The nanobody covered a patch of a bacterial methyltransferase family protein made up largely of loops, with adjoining stretches of helix and strand, where charged side chains lay among hydrophobic ones. All structures were modelled, and every statement about binding came from a computed assessment of the interface, not from measurement.

The target sequence was: MPAPHWFFRFMYDRESAAWERRRDESEQRELVGRTVDELANVVAPPGPVADLGCGPGAHALALALRGYDVVGVDGSPRMVEVARTRAARDEIAVRFDVHDVGAPLRFGDASLGGVLAVLVLQHLAHPAAFIAEIRRCLRPGGHLLITAPARSSTPVTSPNLYWRLRATCYHLVPGVIHFYDTYSLPRLIEGQGLTVVACKGEPGRVSVLARA

The starting nanobody was: QVQLQESGGGLVQAGGSLRLSCTTSGFTFRPYTMSWFRQAPGEEREFVGEINGRGTYARYADSVKGRFTISRDNAKNTFYLQMNSLKTEDTAVYYCARRRPFNPGDDPDDRYDPWGQGTQVTVSS

Predicted complex (target, then binder):
Amino acid sequence: MPAPHWFFRFMYDRESAAWERRRDESEQRELVGRTVDELANVVAPPGPVADLGCGPGAHALALALRGYDVVGVDGSPRMVEVARTRAARDEIAVRFDVHDVGAPLRFGDASLGGVLAVLVLQHLAHPAAFIAEIRRCLRPGGHLLITAPARSSTPVTSPNLYWRLRATCYHLVPGVIHFYDTYSLPRLIEGQGLTVVACKGEPGRVSVLARA
Amino acid sequence: QVQLQESGGGLVQAGGSLRLSCTTSGFTFRPYTMSWFRQAPGEEREFVGEINGRGTYARYADSVKGRFTISRDNAKNTFYLQMNSLKTEDTAVYYCARRRPFNPGDDPDDRYDPWGQGTQVTVSS
Repeated sequence: MPAPHWFFRFMYDRESAAWERRRDESEQRELVGRTVDELANVVAPPGPVADLGCGPGAHALALALRGYDVVGVDGSPRMVEVARTRAARDEIAVRFDVHDVGAPLRFGDASLGGVLAVLVLQHLAHPAAFIAEIRRCLRPGGHLLITAPARSSTPVTSPNLYWRLRATCYHLVPGVIHFYDTYSLPRLIEGQGLTVVACKGEPGRVSVLARA
Repeated sequence: QVQLQESGGGLVQAGGSLRLSCTTSGFTFRPYTMSWFRQAPGEEREFVGEINGRGTYARYADSVKGRFTISRDNAKNTFYLQMNSLKTEDTAVYYCARRRPFNPGDDPDDRYDPWGQGTQVTVSS
């Protein structure tokens, strides 16, 4: 049986702060840039664009710098506060809203040119419903760029003991994180009526670009 | 009291150049995307171009690409429209506007607030 959602949230909350502190800021910035550029290749400014599960707002800010009308949405008030502080520090005018992205989204039908969802799908109780809501919000010809964790070589050989222990725990506790691959993620998305345009696997993650 | 004021309009011969300024006050200027629009007599207001808060991204209407350049001076709370190779069809009242952060609940017609009062540009043949 899968672990209850409070267990997922507990594990995620404990890991998210450690994860953010250990990532190289330069490497993070480059990954964020590459990710938003993939959406930017298919969605003309100004969009508009929603960043669902925006966390501390890095992708939303990167989109705003590229001329998009963007709103960041995250279920964590703490993450939205970080995002707003980062936006103010960097002098980028972007709206951030606190909202559970697993609940019905607060966008009108066909109101968005693009949606970005980075590493949020794996924590949702109803991933198909989440994709269906995204389809509802997208204009005809609008695009979704979504990434999810994939099973890959864990950093068991990493010199960082924390990452070795974390990877081991995730493999031993069934249902902690739902993993996707280059087969399962496109299938989920197509099952909700979106057209998959591209899919790529990378170490530890899979990304899909889809069109409404 | 938020204010945008255009200046630098006037009469210029075709092929000439003109530089418009938009001076802002009453708000923190630096974070906002700022835009230029124009309206010829009897026509709808037309997007000309815009520049993000850092000045690192600008985009332009197809009709002015390669001839017009937008820049900003954040220390002076001012942004500019440099218009080169002017044509008679560039004759219009030019307006500056601040682009609002996207809010899904807002009316699509309310994407810009405030607007300047406008400055006339007349290109003679």

Numbering runs sequentially along each chain, without an antibody scheme, and residues are the nanobody's unless assigned to the target. Each candidate was made from, and compared with, the best design so far, termed the incumbent.

The first candidate had histidine in place of Arg99, a CDR3 residue that formed a salt bridge with target Asp69 and a hydrogen bond to the backbone of target Gly67. Predicted binding was far weaker, and no reliable complex emerged. Histidine, shorter and mostly uncharged, probably could not sustain these interactions.

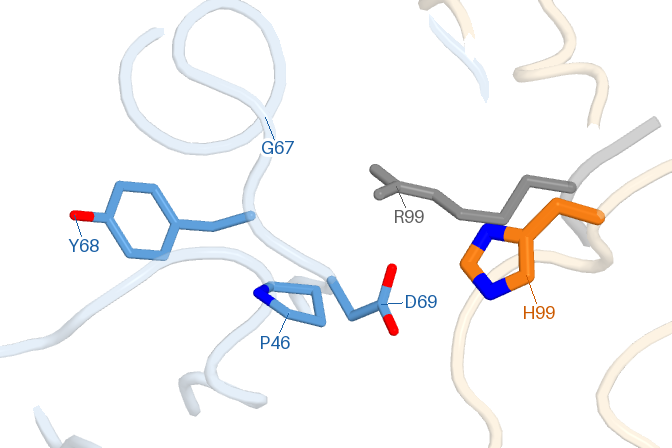
Histidine in place of Arg99 near target Gly67 and Asp69, with the old side chain gray, the new one orange and target residues blue. These views use one predicted model apiece and draw its polar contacts as dashes; the discussion ignores those that don't recur across predictions.

Next came aspartate in place of Asn52 in CDR2 and tyrosine in place of Phe102 in CDR3. Asn52 had hydrogen-bonded to the backbone of target Leu65, while Phe102 lay against target Pro48, Asp69, Val70, Val71 and Leu112. Expected affinity was essentially unchanged, and the incumbent stayed. Asp52 only grazed target Leu65, while Tyr102 met target Pro48, Val71 and Phe107 and made a backbone hydrogen bond with target Asp69. Gains and losses may have cancelled.

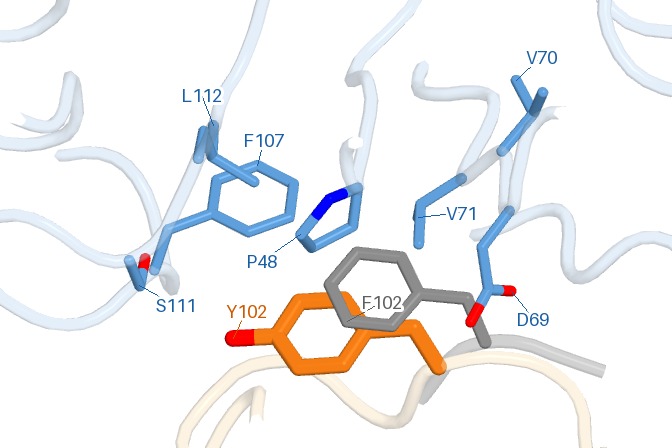
Tyrosine in place of Phe102, among target Pro48, Asp69, Val71 and Phe107.

Threonine in place of Pro31 was paired with tyrosine in place of Pro104. In CDR1, Pro31 had rested on target Glu91, Ile92 and Ala93, sharing a backbone hydrogen bond with the last; in CDR3, Pro104 touched target Phe107. The pair was expected to reduce affinity sharply. The complex could not be modelled confidently, though losing two prolines may have loosened the loops.

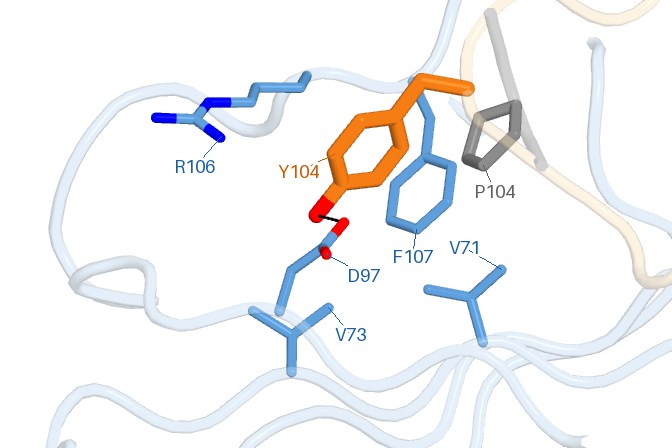
Tyrosine in place of Pro104, near target Asp97, Arg106 and Phe107.

Another candidate carried arginine in place of Asn52, the partner of target Leu65, and leucine in place of Phe102, which covered the patch around target Val71. Predicted binding was much weaker, with no credible placement of the nanobody. Crowding by arginine or poorer coverage by leucine could have been responsible.

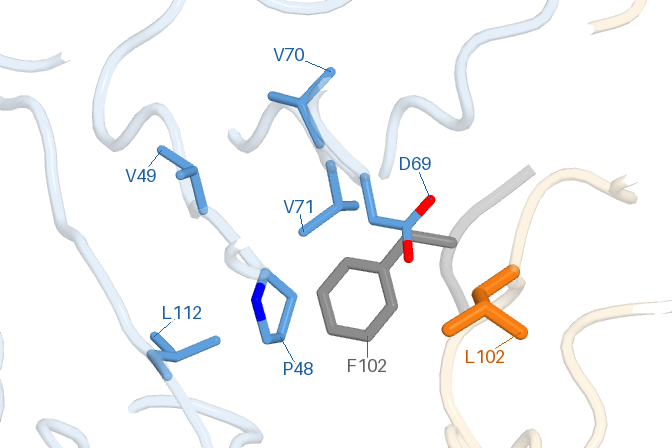
Leucine in place of Phe102, laid onto the earlier design's pose beside target Pro48, Val71 and Leu112.

Tryptophan in place of Pro104, beside target Phe107, came with serine in place of Asp107, a CDR3 residue without steady target contact. Predicted binding was stronger, and this candidate became the incumbent. Trp104 spread across target Val73, Asp97, His99, Leu105, Arg106 and Phe107 and hydrogen-bonded to the aspartate, while Ser107 found no steady partner. The broader packing may have helped, but so might the removal of a negative charge.

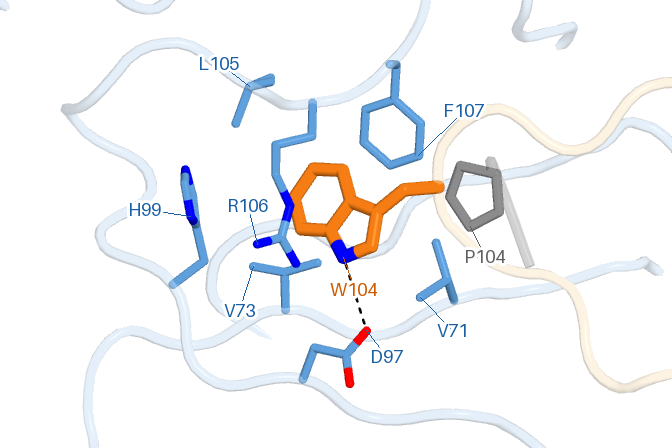
Tryptophan in place of Pro104, with target Val73, Asp97, His99 and Phe107.

The following candidate had valine in place of Thr33, which lay in CDR1 with no lasting target contact, and proline in place of Trp104, the ring spanning target Asp97 and Phe107. Together these were expected to enhance affinity, and both were carried forward. Val33 likewise had no lasting contact, and Pro104 touched only target Phe107, so the contacts did not explain the gain. Evidently Val33 and Ser107 together improved on the start without tryptophan, perhaps through loop conformation.

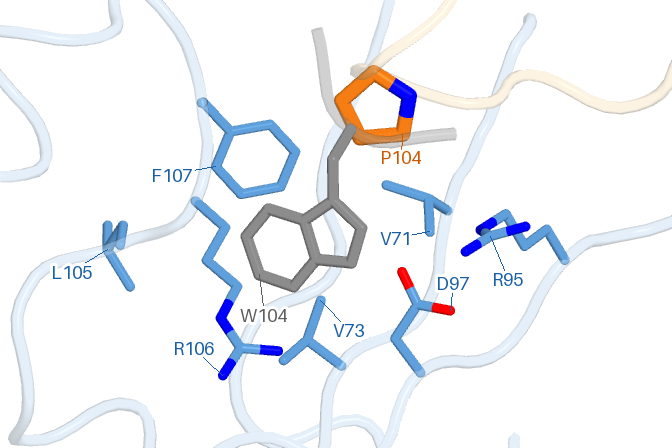
Proline in place of Trp104, near target Asp97, Arg106 and Phe107.

Tryptophan in place of Tyr57, which lay in CDR2 against target Pro45, Arg66 and Gly67, accompanied isoleucine in place of Phe102 on the patch around target Val71. The result was weaker predicted binding. Trp57 kept the same neighbours, whereas Ile102 lost target Leu112 and gained a backbone hydrogen bond with target Asp69. Arg99 also lost its salt bridge. A branched side chain may have fitted the patch less well than a flat ring, although neither change was isolated.

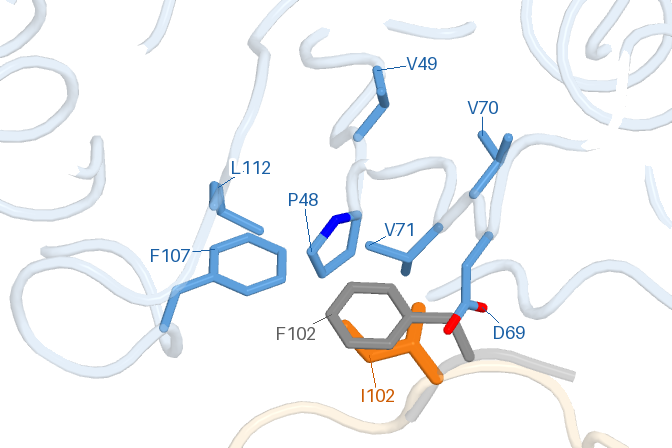
Isoleucine in place of Phe102, among target Pro48, Asp69, Val71 and Leu112.

Alanine in place of Pro31, on target Glu91 to Ala93, was combined with tyrosine in place of Pro104, on target Phe107. This combination was expected to reduce affinity. Tyr104 reached target Arg106 and hydrogen-bonded to target Asp97, but Ala31 no longer packed against target Ala93, and CDR3 lost contact with target Val70 and Val94. These scattered losses may have outweighed the additions.

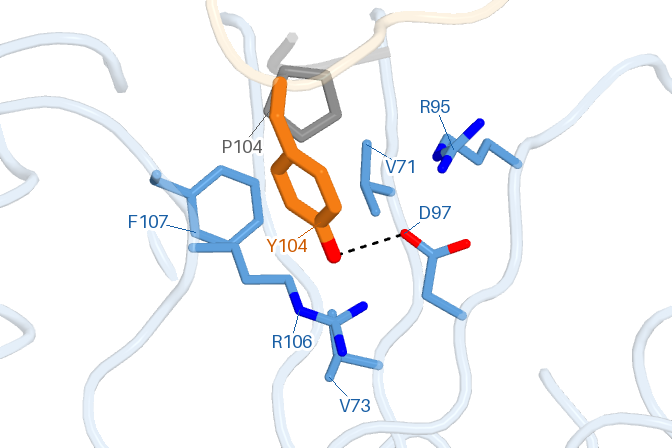
Tyrosine in place of Pro104, alongside target Arg95, Asp97, Arg106 and Phe107.

A single change put tyrosine in place of Arg111, the other CDR3 arginine salt-bridged to target Asp69. Binding was predicted to be far weaker, and the model gave no trustworthy complex. A neutral ring cannot form an ion pair, which suggested that positive charge mattered here.

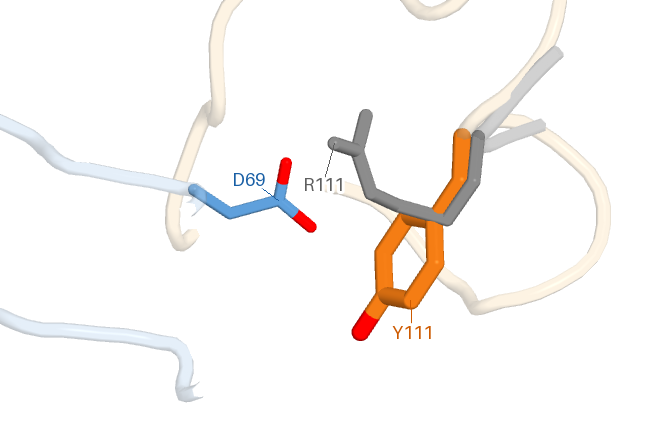
Tyrosine in place of Arg111, near target Asp69.

Glutamine in place of Gly53 added a side chain at a CDR2 position that had no steady target contact. Predicted binding was far stronger, making this the new incumbent. Gln53 settled against target Leu65, although Arg30 lost its salt bridge to target Glu91. The methylene groups of glutamine probably covered hydrophobic surface that glycine had left open, and the backbone may also have stiffened.

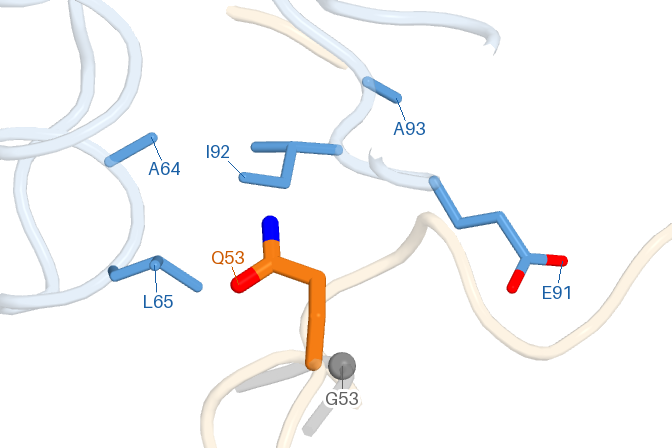
Glutamine in place of Gly53, beside target Ala64, Leu65 and Ile92.

Isoleucine in place of Arg99 was then tested with glycine in place of Asn103. In the incumbent, Arg99 bonded to the backbone of target Gly67 and Tyr68 and paired with target Asp69, while Asn103 leaned on target Arg95. A large reduction in affinity was expected, and the binding geometry was uncertain. As with histidine, loss of the arginine's polar network was a likely cause, though glycine may also have slackened CDR3.

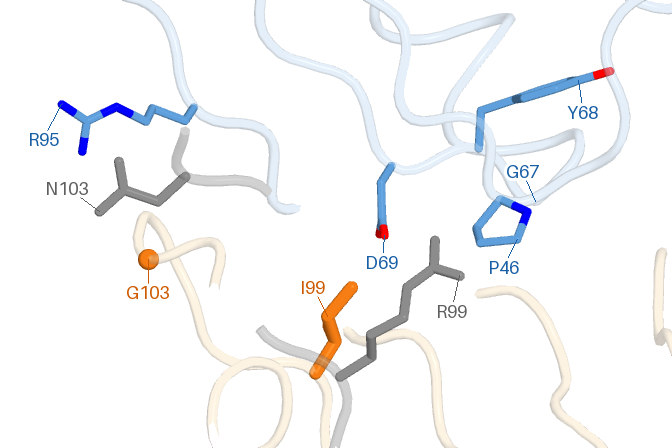
Isoleucine in place of Arg99 and glycine in place of Asn103, laid onto the earlier design's pose near target Asp69 and Arg95.

Glycine in place of Arg54, a CDR2 hydrogen-bond donor to the backbone of target Asp90, was joined by tyrosine in place of Phe102, on the patch around target Val71. Predicted binding weakened greatly. Gly54 made no steady contact, and Tyr102 kept most of its patch but lost target Leu112. Because tyrosine had been tolerated in an earlier pairing, the missing arginine was the likelier cause.

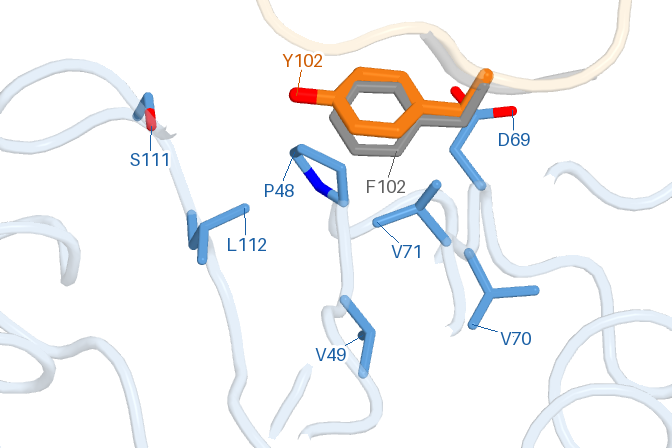
Tyrosine in place of Phe102, with target Pro48, Val70, Val71 and Leu112.

Alanine in place of Pro31, whose contacts were target Glu91, Ile92 and Ala93, was also examined alone. It gave weaker predicted binding. The backbone hydrogen bond survived and Arg30 regained its salt bridge, but Ala31 packed only against target Glu91. The proline ring therefore appeared to supply useful nonpolar contact, and possibly rigidity.

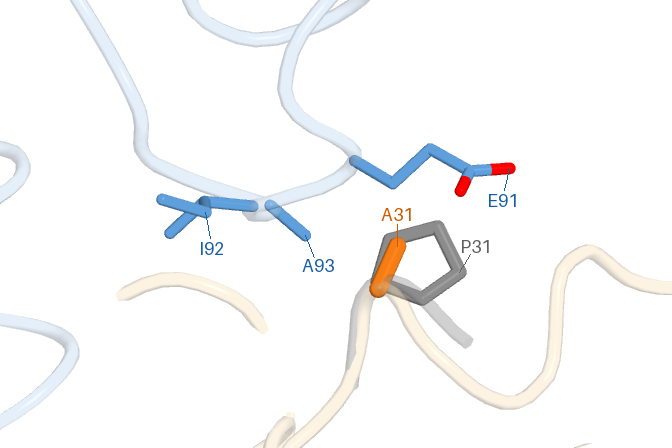
Alanine in place of Pro31, facing target Glu91, Ile92 and Ala93.

Threonine in place of Arg59 altered a CDR2 residue lying along target Pro45 and Pro46. The change was expected to reduce affinity. Thr59 had no persistent target contact, presumably because it was too short to reach the proline rings.

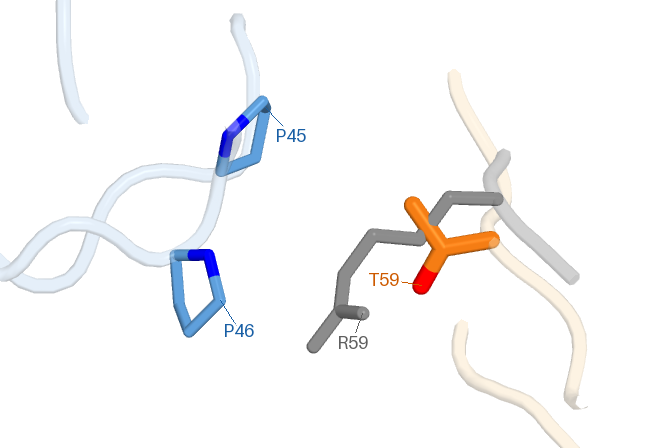
Threonine in place of Arg59, near target Pro45 and Pro46.

A further candidate had tyrosine in place of Arg59, on those same target prolines, and tryptophan in place of Asn103, on target Arg95. Its predicted binding was far weaker. Tyr59 merely brushed target Pro45, whereas Trp103 contacted target Val71, Arg95, Phe96 and Asp97. The wider footprint apparently failed to offset the lost arginine packing, and its bulk may have carried a cost of its own.

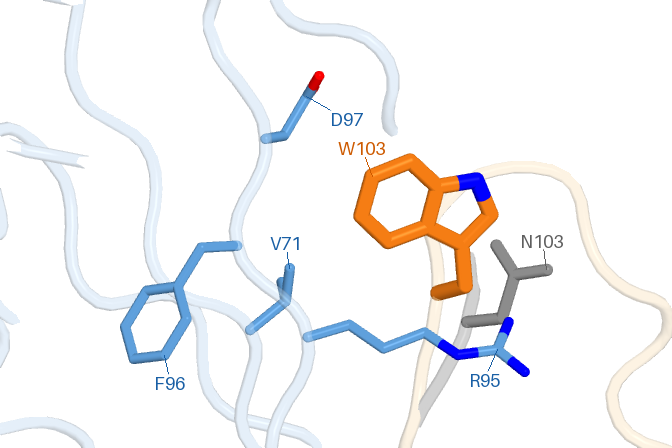
Tryptophan in place of Asn103, with target Val71, Arg95, Phe96 and Asp97.

Serine in place of Asn103, next to target Arg95, was coupled with alanine in place of Pro31, next to target Glu91, Ile92 and Ala93. Weaker binding was predicted. Ser103 added a hydrogen bond to target Arg95, but Ala31 again lost packing against target Ile92 and Ala93. The alanine alone could have accounted for the outcome.

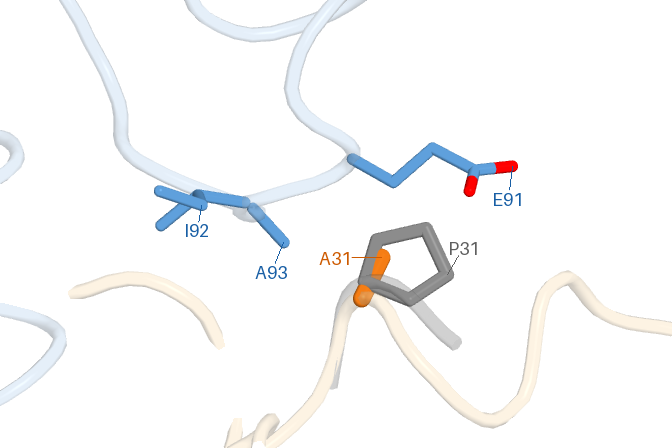
Alanine in place of Pro31, beside target Glu91, Ile92 and Ala93.

In CDR1, glycine in place of Arg30 and aspartate in place of Tyr32 altered residues that rested on target Glu91 and Ala93, respectively. These changes were expected to reduce affinity severely, and no dependable complex was obtained. Lost packing and a more negative loop near target Glu91 were both plausible causes.

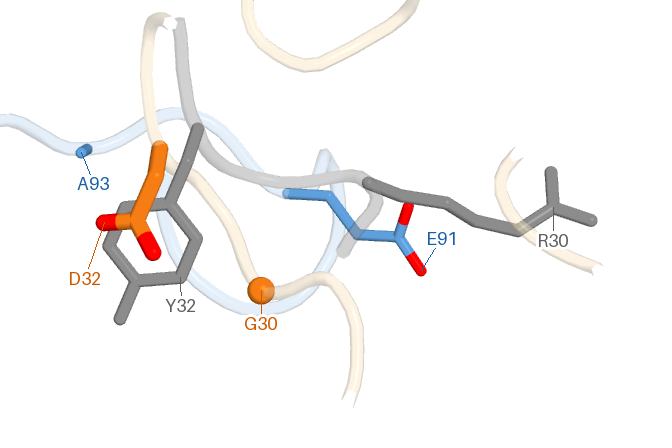
Aspartate in place of Tyr32 and glycine in place of Arg30, near target Glu91 and Ala93.

The best design overall thus had valine in place of Thr33, glutamine in place of Gly53 and serine in place of Asp107. Its interface was modelled with confidence, and its predicted binding was far stronger than that of the start.

Its sequence was: QVQLQESGGGLVQAGGSLRLSCTTSGFTFRPYVMSWFRQAPGEEREFVGEINQRGTYARYADSVKGRFTISRDNAKNTFYLQMNSLKTEDTAVYYCARRRPFNPGDSPDDRYDPWGQGTQVTVSS

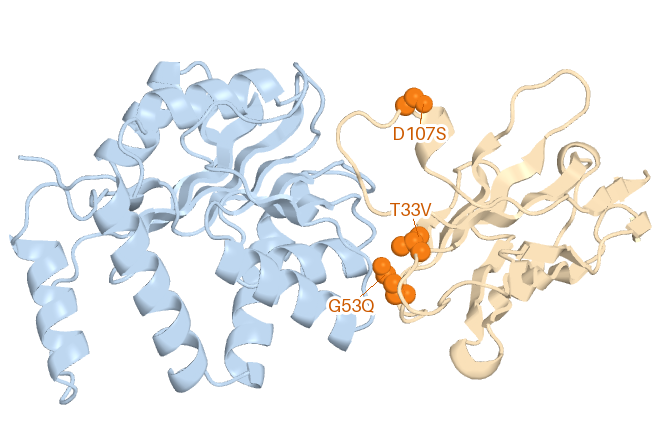
The whole final complex, with the target pale blue, the nanobody pale orange and side chains that differ from the start as orange spheres.

Taken together, the predictions favored a binder presenting Arg99 and Arg111 to target Asp69, and an aromatic ring, Phe102, to the hydrophobic patch around target Val71. In CDR2 they favored Gln53 against target Leu65, the long Arg59 along target Pro45 and Pro46, and probably Arg54 at the backbone of target Asp90. In CDR1 they favored Pro31 against target Glu91 to Ala93, with Arg30 and Tyr32 supported only jointly, as were the noncontacting Val33 and Ser107. They argued against replacing the interface arginines, trimming Pro31 or making position 102 aliphatic, and showed no consistent benefit from large aromatics at positions 103 and 104, despite the extra surface these covered.